# Reshaping a helical minibinder against SsrA-binding protein

The starting design was a 70-residue minibinder with two helices laid against bacterial SsrA-binding protein.

Target sequence: MEIAVNRKARFNYEIVEDFEAGIALTGTEVKSLRQKKVNISDGYVLLRGPLVQLINCRIEPYEKGNIMNHDPLRPRNLLLKQKEIDRMRGKMHERGYALLPLKMYFKGRYVKVLIGLGKGKKSHDKRSSIREKDIRRDTEREMKDYK

Starting binder: DEDIEELEEYRENLQIKLEELDKLEKASGGGSSSESKFKIKEIKDGIKEMIEDLTEQIELMKEEEEEEQQ

Here is the predicted structure of the unmutated complex.
């Protein structure tokens, strides 16, 4: 069951490869996703050593949650096999690549995220360019630290 | 049940990684740079959070199965 689609990613990036990942979620996040209360359009993925993190993905608080509700914008860890992580890391050493959530969906009873490896298109939209610069800066910082 | 087994496999692999990082911290003792210890601690904390989240997801799936059988 489809939860969200990132149409902006395919408009701004040429997607050359994709990866299906699991995602580590709290119980209140899963419940909010069942109501499709999520925005992945501003999201991106960072490689922090062995960790693969989905950044800037807003999952709205669950309406029936209490003080145990989640932070809507917390970084979320993605679940991938080591071979897939190594492949991502190898590609991310090349300039101009970014990792973006393409869609989020239920596969059976748990949530999957389709991650796109994309190369930025030359864009005339300054908002798109500013966002790409921010993603690149964050990515280069994490890749530099880990080598 | 295949869904639960897949999540349990992820969690098991993460527990193995956490043990490996614990060994690296012990081998580093007091000789490591503070930057290296900081990065290992951050990675360990991230893995612990993933394990906690996966445990909660698995418990939610099991509770939902029980409700469906009633």
């Amino acid at each position: 069951m489809e939860i969200a689609v990132n149409r902006k990613a395919r408009f701004n990036y040429e997607i050359v490869e994709d990866f299906e990942a699991g995602i580590a979620l709290t119980g209140t996040e899963v419940k909010s996703l069942r109501q499709k209360k999520v925005n992945i359009s501003d999201g991106y993925v960072l490689l922090r050593g062995p960790l693969v993190q989905l950044i800037n993905c807003r999952i709205e608080p669950y309406e029936k949650g209490n003080i145990m509700n989640h932070d809507p914008l917390r970084p979320r860890n993605l679940l991938l096999k080591q071979k897939e992580i190594d492949r991502m890391r190898g590609k991310m050493h090349e300039r101009g690549y970014a990792l973006l959530p393409l869609k989020m969906y239920f596969k059976g009873r748990y949530v999957k995220v389709l991650i796109g490896l994309g190369k930025g298109k030359k864009s005339h939209d300054k908002r798109s360019s500013i966002r790409e610069k921010d993603i690149r800066r964050d990515t280069e910082r994490e890749m530099k630290d880990y080598k | 049940d295949e869904d639960i087994e897949e999540l349990e496999e992820y969690r098991e692999n993460l527990q193995i990684k956490l043990e490996e990082l614990d060994k690296l911290e012990k081998a580093s003792g007091g000789g490591s740079s503070s930057e290296s210890k900081f990065k290992i601690k951050e990675i360990k904390d991230g893995i612990k959070e993933m394990i906690e989240d996966l445990t909660e997801q698995i418990e939610l799936m099991k509770e939902e199965e029980e409700e469906e059988q009633q």

The binder's first helix met the target around Tyr110 and Leu79. Its second helix made the longer contact, running from the target's Pro50, across the stretch from Ala24 to Gly27, and on to Arg34 and Arg109. All structures and binding outcomes here were computed, and none came from an assay. Each round made one substitution in the template, meaning the best design up to that point.

## The first helix near the target's Tyr110

Round 1 changed the binder's Leu7 to Arg, which was predicted to diminish binding sharply. The leucine had rested against the target's Tyr110, whereas the variant could not be placed on the target with confidence. A charged group probably suited this nonpolar contact poorly, though the uncertain pose left the details open.

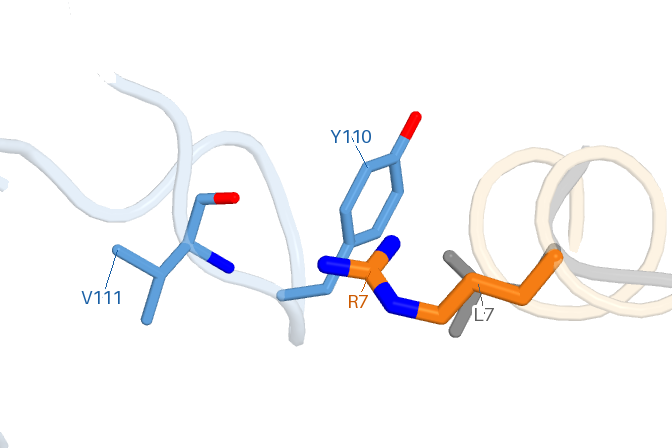
Leu7 to Arg near the target's Tyr110 and Val111, with the variant overlaid on the earlier pose, the old side chain gray, the new one orange and target residues blue. The close-ups each come from a single predicted structure, whose polar contacts are dashed; only those that persist from model to model count as bonds in the text.

In round 2, Ile4 to Trp left predicted binding about the same. The isoleucine had only grazed the target's Arg109, and the tryptophan found no lasting partner, so its extra surface apparently went unused. The starting design remained the template.

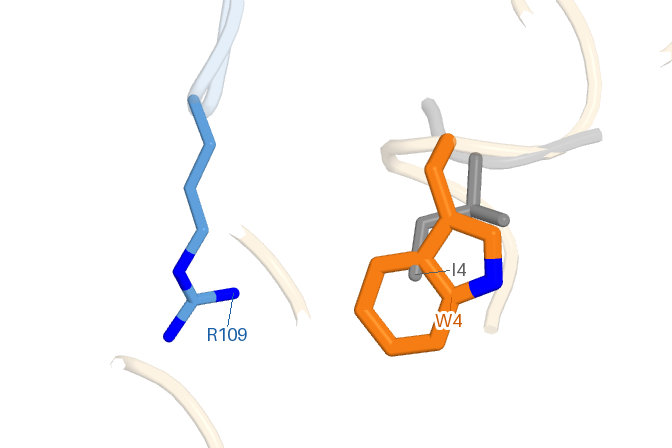
Ile4 to Trp beside the target's Arg109.

## Along the second helix

Round 3 took Ile43 to Trp, and the variant was predicted to bind more tightly. Isoleucine had touched the target's Pro50, while tryptophan reached Gly49 and Tyr146 as well. A broad, flat ring can cover proline and exposed backbone while meeting another aromatic side chain, which likely explained the gain. Trp43 entered the template.

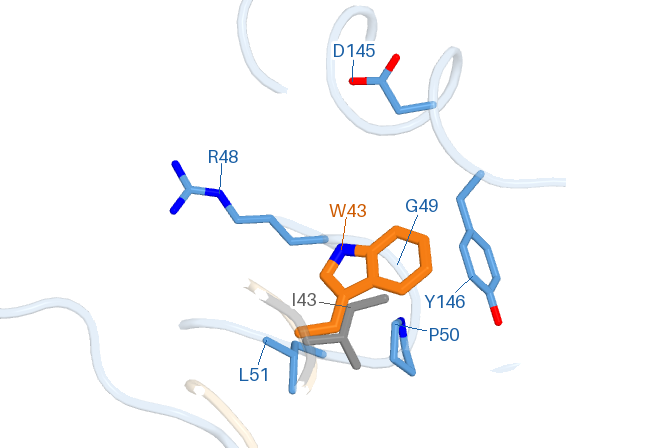
Ile43 to Trp with the target's Gly49, Pro50, Tyr146 and their neighbors.

Glu49 to Arg, in round 4, made little difference to predicted binding and was not kept. A salt bridge to the target's Arg74 gave way to two positive charges close together. The contacts did not explain this tolerance, although exposed charges are often well screened by water.

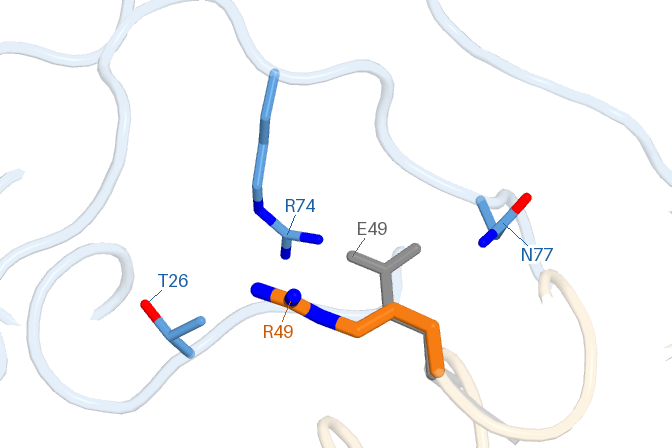
Glu49 to Arg near the target's Thr26, Arg74 and Asn77.

## The binder's N-terminal end

Round 5, Asp3 to Ile, was predicted to diminish binding. Aspartate had formed a salt bridge with the target's Arg109 and a hydrogen bond to its backbone, while also touching Tyr110. Isoleucine retained only the Tyr110 contact, and the binder's Glu6 lost its polar links to the target's Tyr110 and Lys112. New contacts elsewhere apparently could not make up for this polar anchoring.

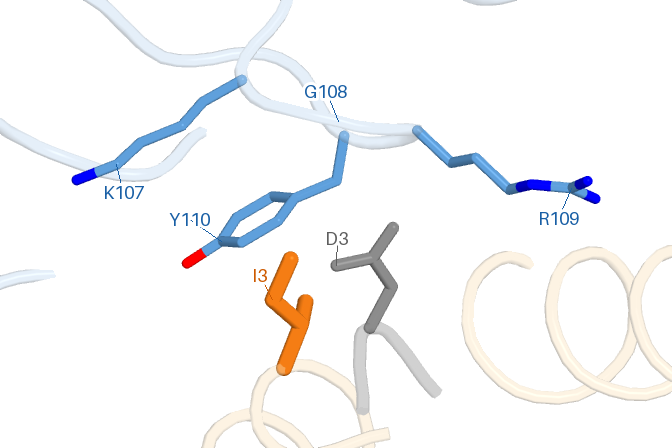
Asp3 to Ile against the target's Lys107, Gly108, Arg109 and Tyr110.

With Ile4 to Arg in round 6, predicted binding hardly moved. The faint contact with the target's Arg109 disappeared, and nothing steady replaced it. Since both an aromatic and a charged residue were tolerated, position 4 seemed to lie outside the working interface. The template kept isoleucine.

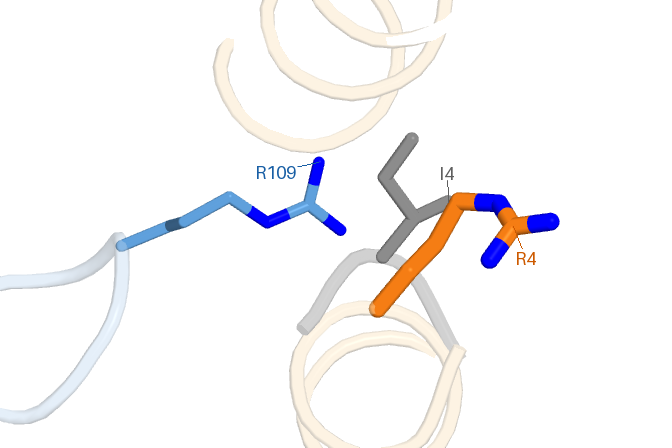
Ile4 to Arg beside the target's Arg109.

## The middle of the interface

Round 7 shortened Glu56 to Asp, leaving predicted binding essentially unchanged. Glutamate had lain against the target's Thr26 and Gly27 and hydrogen-bonded to the Gly27 backbone. Aspartate gave up the packing but preserved the bond, suggesting that the bond mattered more. Glu56 stayed in the template.

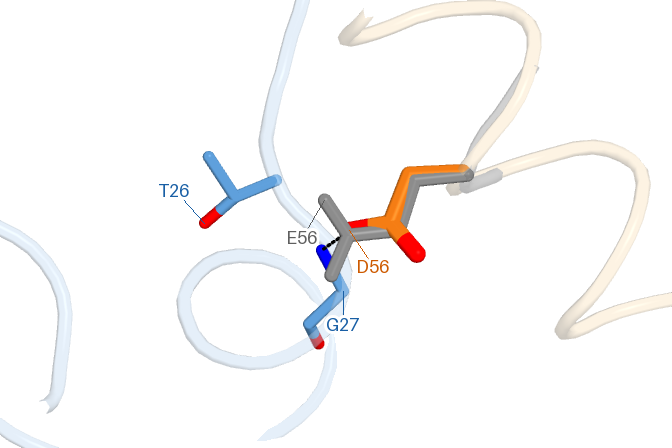
Glu56 to Asp at the target's Thr26 and Gly27.

Round 8 trimmed Leu54 to Ala, and this design was predicted to bind far more weakly. Leucine had nestled against the target's Leu79, which alanine no longer reached. The binder's Met50 also lost the target's Ala24, and its Glu64 lost the salt bridge to Arg34. The leucine pair therefore looked like a hydrophobic support for the wider interface.

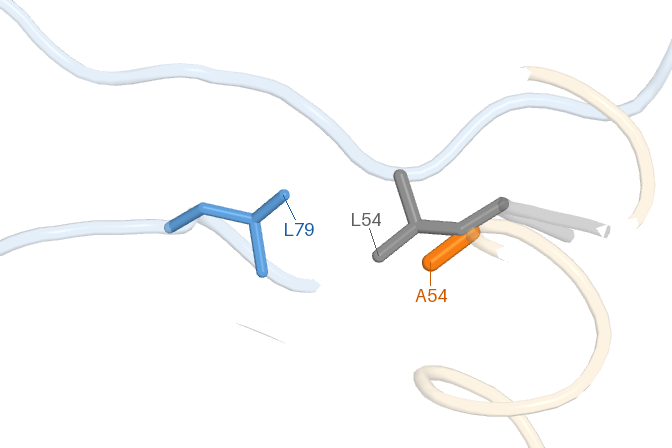
Leu54 to Ala opposite the target's Leu79.

In round 9, Gln57 to Asp was predicted to diminish binding greatly. Glutamine had touched the target's Leu25 and Val30, but aspartate merely brushed Tyr110. The binder's Asp1, Asp3 and Glu6 also lost polar links to the target's Arg109 and Tyr110, although Glu64 gained one to Arg109. A short, charged side chain was probably a poor match for these nonpolar surroundings.

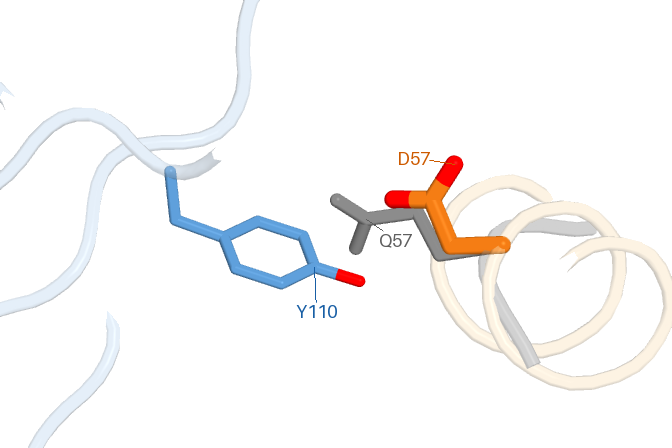
Gln57 to Asp near the target's Tyr110, with the earlier binder overlaid on the new pose.

Glu56 to Lys followed in round 10, giving a variant predicted to bind more weakly. Lysine held neither the packing on the target's Thr26 and Gly27 nor the backbone hydrogen bond. Together with the tolerated aspartate, this suggested a need for a hydrogen-bond acceptor, a role that lysine's charged amine cannot fill.

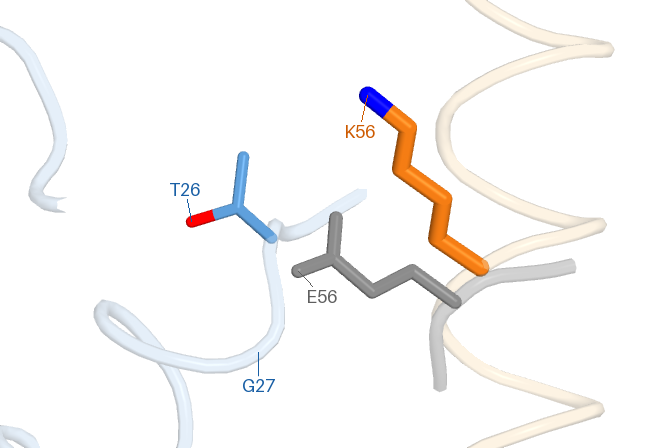
Glu56 to Lys at the target's Thr26 and Gly27.

Round 11 tried Gln57 to Thr, which was predicted to diminish binding. Where glutamine had reached the target's Leu25 and Val30, threonine only skimmed Leu25. The binder's Glu56, Met61 and Glu64 lost contacts too. Threonine is uncharged, so insufficient reach seemed to be a problem it shared with aspartate.

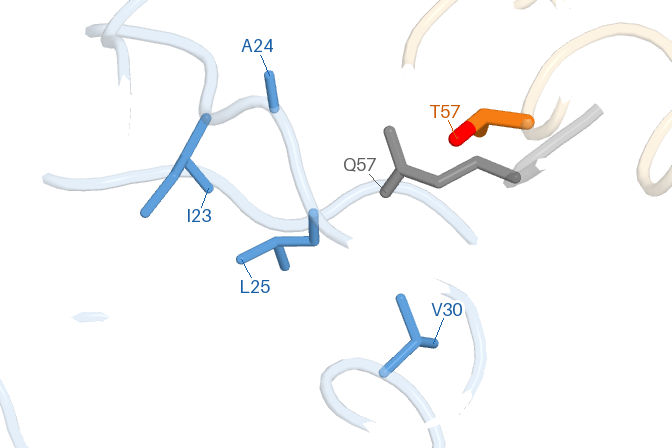
Gln57 to Thr near the target's Ile23, Ala24, Leu25 and Val30.

After Met50 to Thr in round 12, the design was predicted to bind more weakly. Methionine had spanned the target's Ala24 and Asn77. Threonine stayed against Asn77 and added a hydrogen bond to it, but lost Ala24. The new bond apparently counted for less than the longer side chain's nonpolar coverage. Trp43 was still the only substitution in the template.

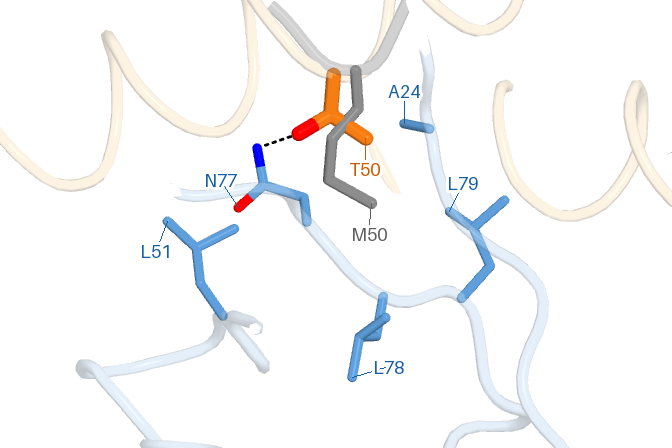
Met50 to Thr among the target's Ala24, Leu51, Asn77, Leu78 and Leu79.

## Around the target's Arg109 and Leu25

Round 13 replaced Glu65 with Ile and was predicted to boost binding. Glutamate had formed a salt bridge with the target's Arg109. Isoleucine instead leaned on that arginine, whose side chain offers a nonpolar stretch, while the binder's Glu68 took up a salt bridge to it. Having both kinds of contact may have outweighed the losses, which were the binder's Lys17 bond to the target's Gln82 and its Met61 contact with Tyr110. Ile65 was carried forward.

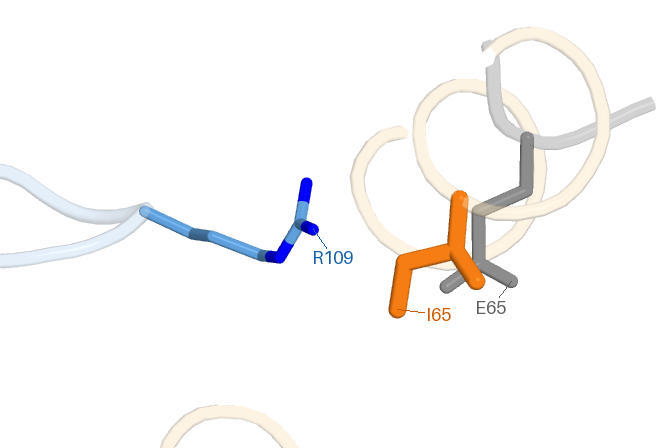
Glu65 to Ile against the target's Arg109.

Gln57 to Met, in round 14, gave a design predicted to bind more tightly. In this template, glutamine had touched the target's Leu25 and hydrogen-bonded to its backbone. Methionine surrendered the bond but fitted against Ala24, Leu25 and Tyr110, while the binder's Glu6 lost its salt bridge to the target's Lys112. Alongside the aspartate and threonine results, this suggested that the site rewarded a long, nonpolar side chain. Met57 joined Trp43 and Ile65 in the template.

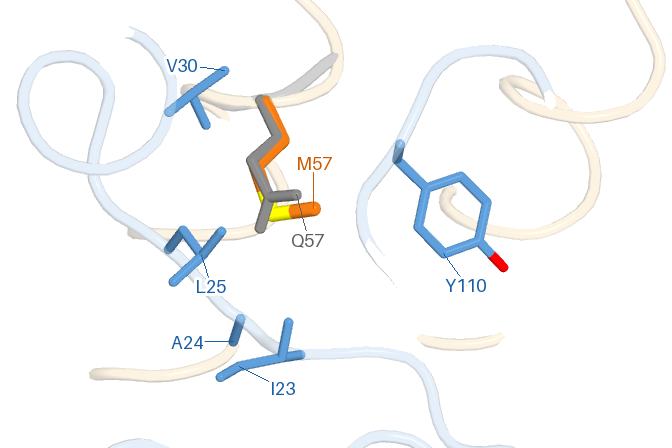
Gln57 to Met among the target's Ile23, Ala24, Leu25, Val30 and Tyr110.

## The first helix at the target's Leu79 and Leu80

Round 15 changed Tyr10 to Leu, a substitution predicted to diminish binding severely. Tyrosine had covered the target's Leu79 and Leu80, whereas leucine reached only Leu79. On the binder's other helix, Asp53 and Glu56 lost contacts along the target's Leu25 to Gly27 stretch. The ring may have helped to seat both helices in a way that the smaller side chain could not.

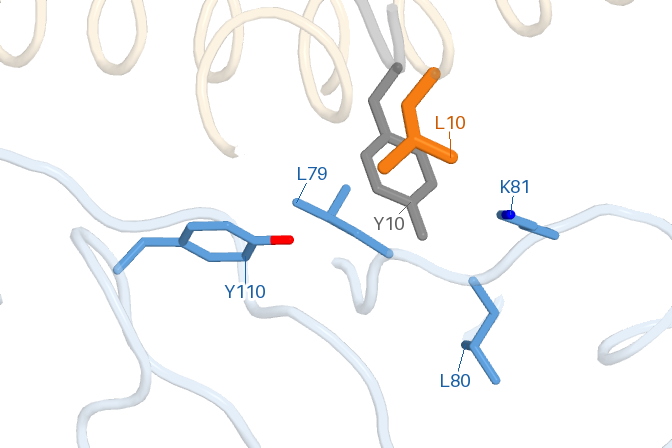
Tyr10 to Leu near the target's Leu79, Leu80, Lys81 and Tyr110.

For Tyr10 to Phe in round 16, predicted binding held roughly steady. Phenylalanine covered the target's Leu79 and Leu80 just as tyrosine had. The ring therefore appeared to be the useful part and the hydroxyl dispensable. The template retained tyrosine.

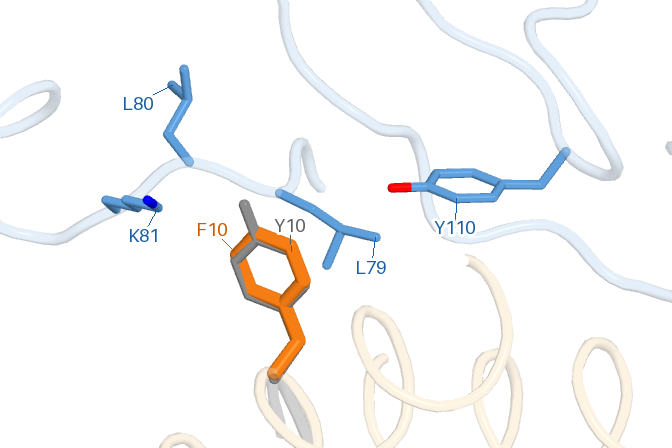
Tyr10 to Phe near the target's Leu79, Leu80, Lys81 and Tyr110.

## The margins of the interface

In round 17, Ser36 to Ala had no appreciable effect on predicted binding and was not adopted. Neither side chain kept in touch with the target. Alanine generally favors a helix more than serine does, but no benefit showed here.

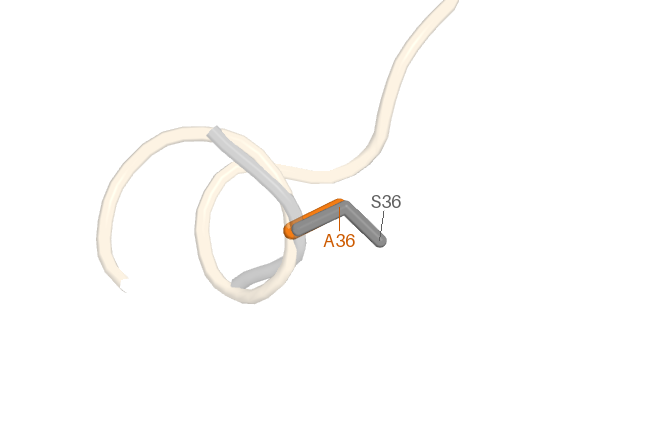
Ser36 to Ala, with no target residue near enough to draw.

Round 18 swapped Lys17 to Leu, and predicted binding stayed level. Lysine had no stable partner in this template, whereas leucine met the target's Pro50, and the binder's Glu42 gained a salt bridge to the target's Arg48. The contacts did not explain why these additions brought no gain. Lys17 remained.

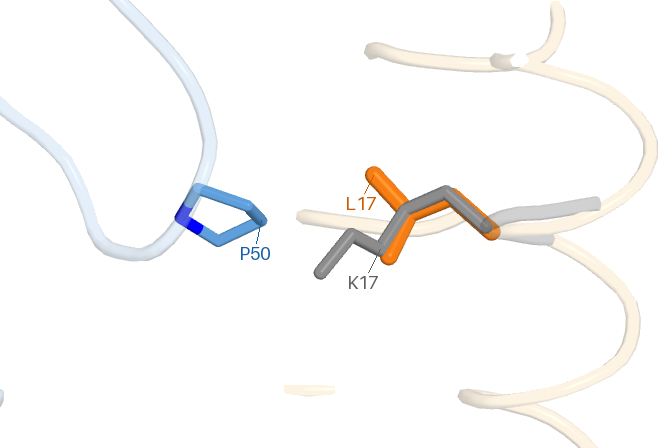
Lys17 to Leu beside the target's Pro50.

Round 19, the binder's Leu24 to Ile, produced a variant predicted to bind about as well as the template. Neither isomer engaged the target consistently, so the change in branching presumably had little to act on. It was not carried forward.

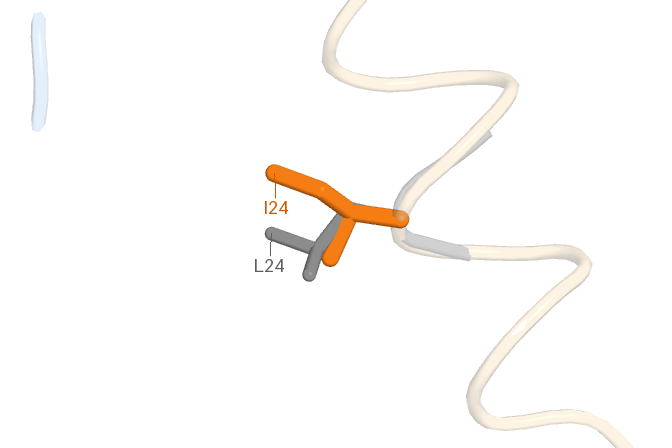
Leu24 to Ile, with no target residue near enough to draw.

## What the target wanted from a binder

The best design was the template from round 14, carrying Ile43 to Trp, Gln57 to Met and Glu65 to Ile. It was predicted to bind far more tightly than the starting design, with a confidently modelled interface.

Final binder: DEDIEELEEYRENLQIKLEELDKLEKASGGGSSSESKFKIKEWKDGIKEMIEDLTEMIELMKEEIEEEQQ

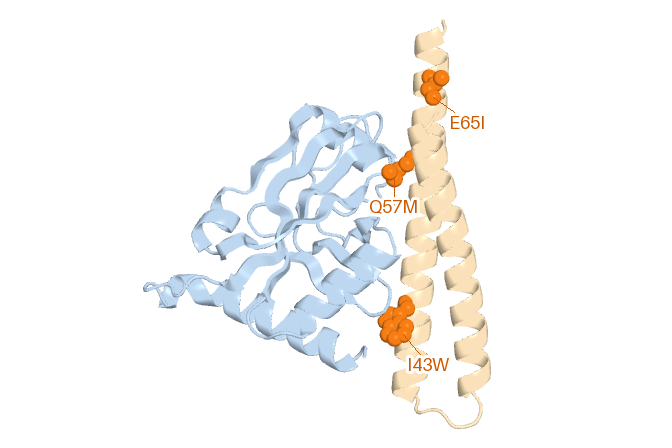
The whole final complex, with the target pale blue, the binder pale orange and the side chains that differ from the start shown as orange spheres.

The predictions favored nonpolar side chains with enough reach to cover the target. On the binder's second helix, that meant Trp43 over the target's Gly49, Pro50 and Tyr146, Met50 by Asn77, Leu54 on Leu79, and Met57 across Ala24, Leu25 and Tyr110. On the first helix, they favored Leu7 against the target's Tyr110 and an aromatic ring at position 10, either Tyr or Phe, over Leu79 and Leu80.

The predictions also favored a few well-placed acids: Asp3 at the target's Arg109 loop, and Glu or Asp at position 56 to accept a hydrogen bond from the Gly27 backbone. The target's Arg109 was best served by a nonpolar neighbor, the binder's Ile65, with acids such as Glu68 close by. Binder positions 4, 17, 24, 36 and 49 tolerated the substitutions tried.

The changes to avoid, according to these predictions, were shorter side chains at binder positions 50, 54 and 57, loss of the ring at 10, a nonpolar replacement for the acid at 3, and positive charge at 7 or 56.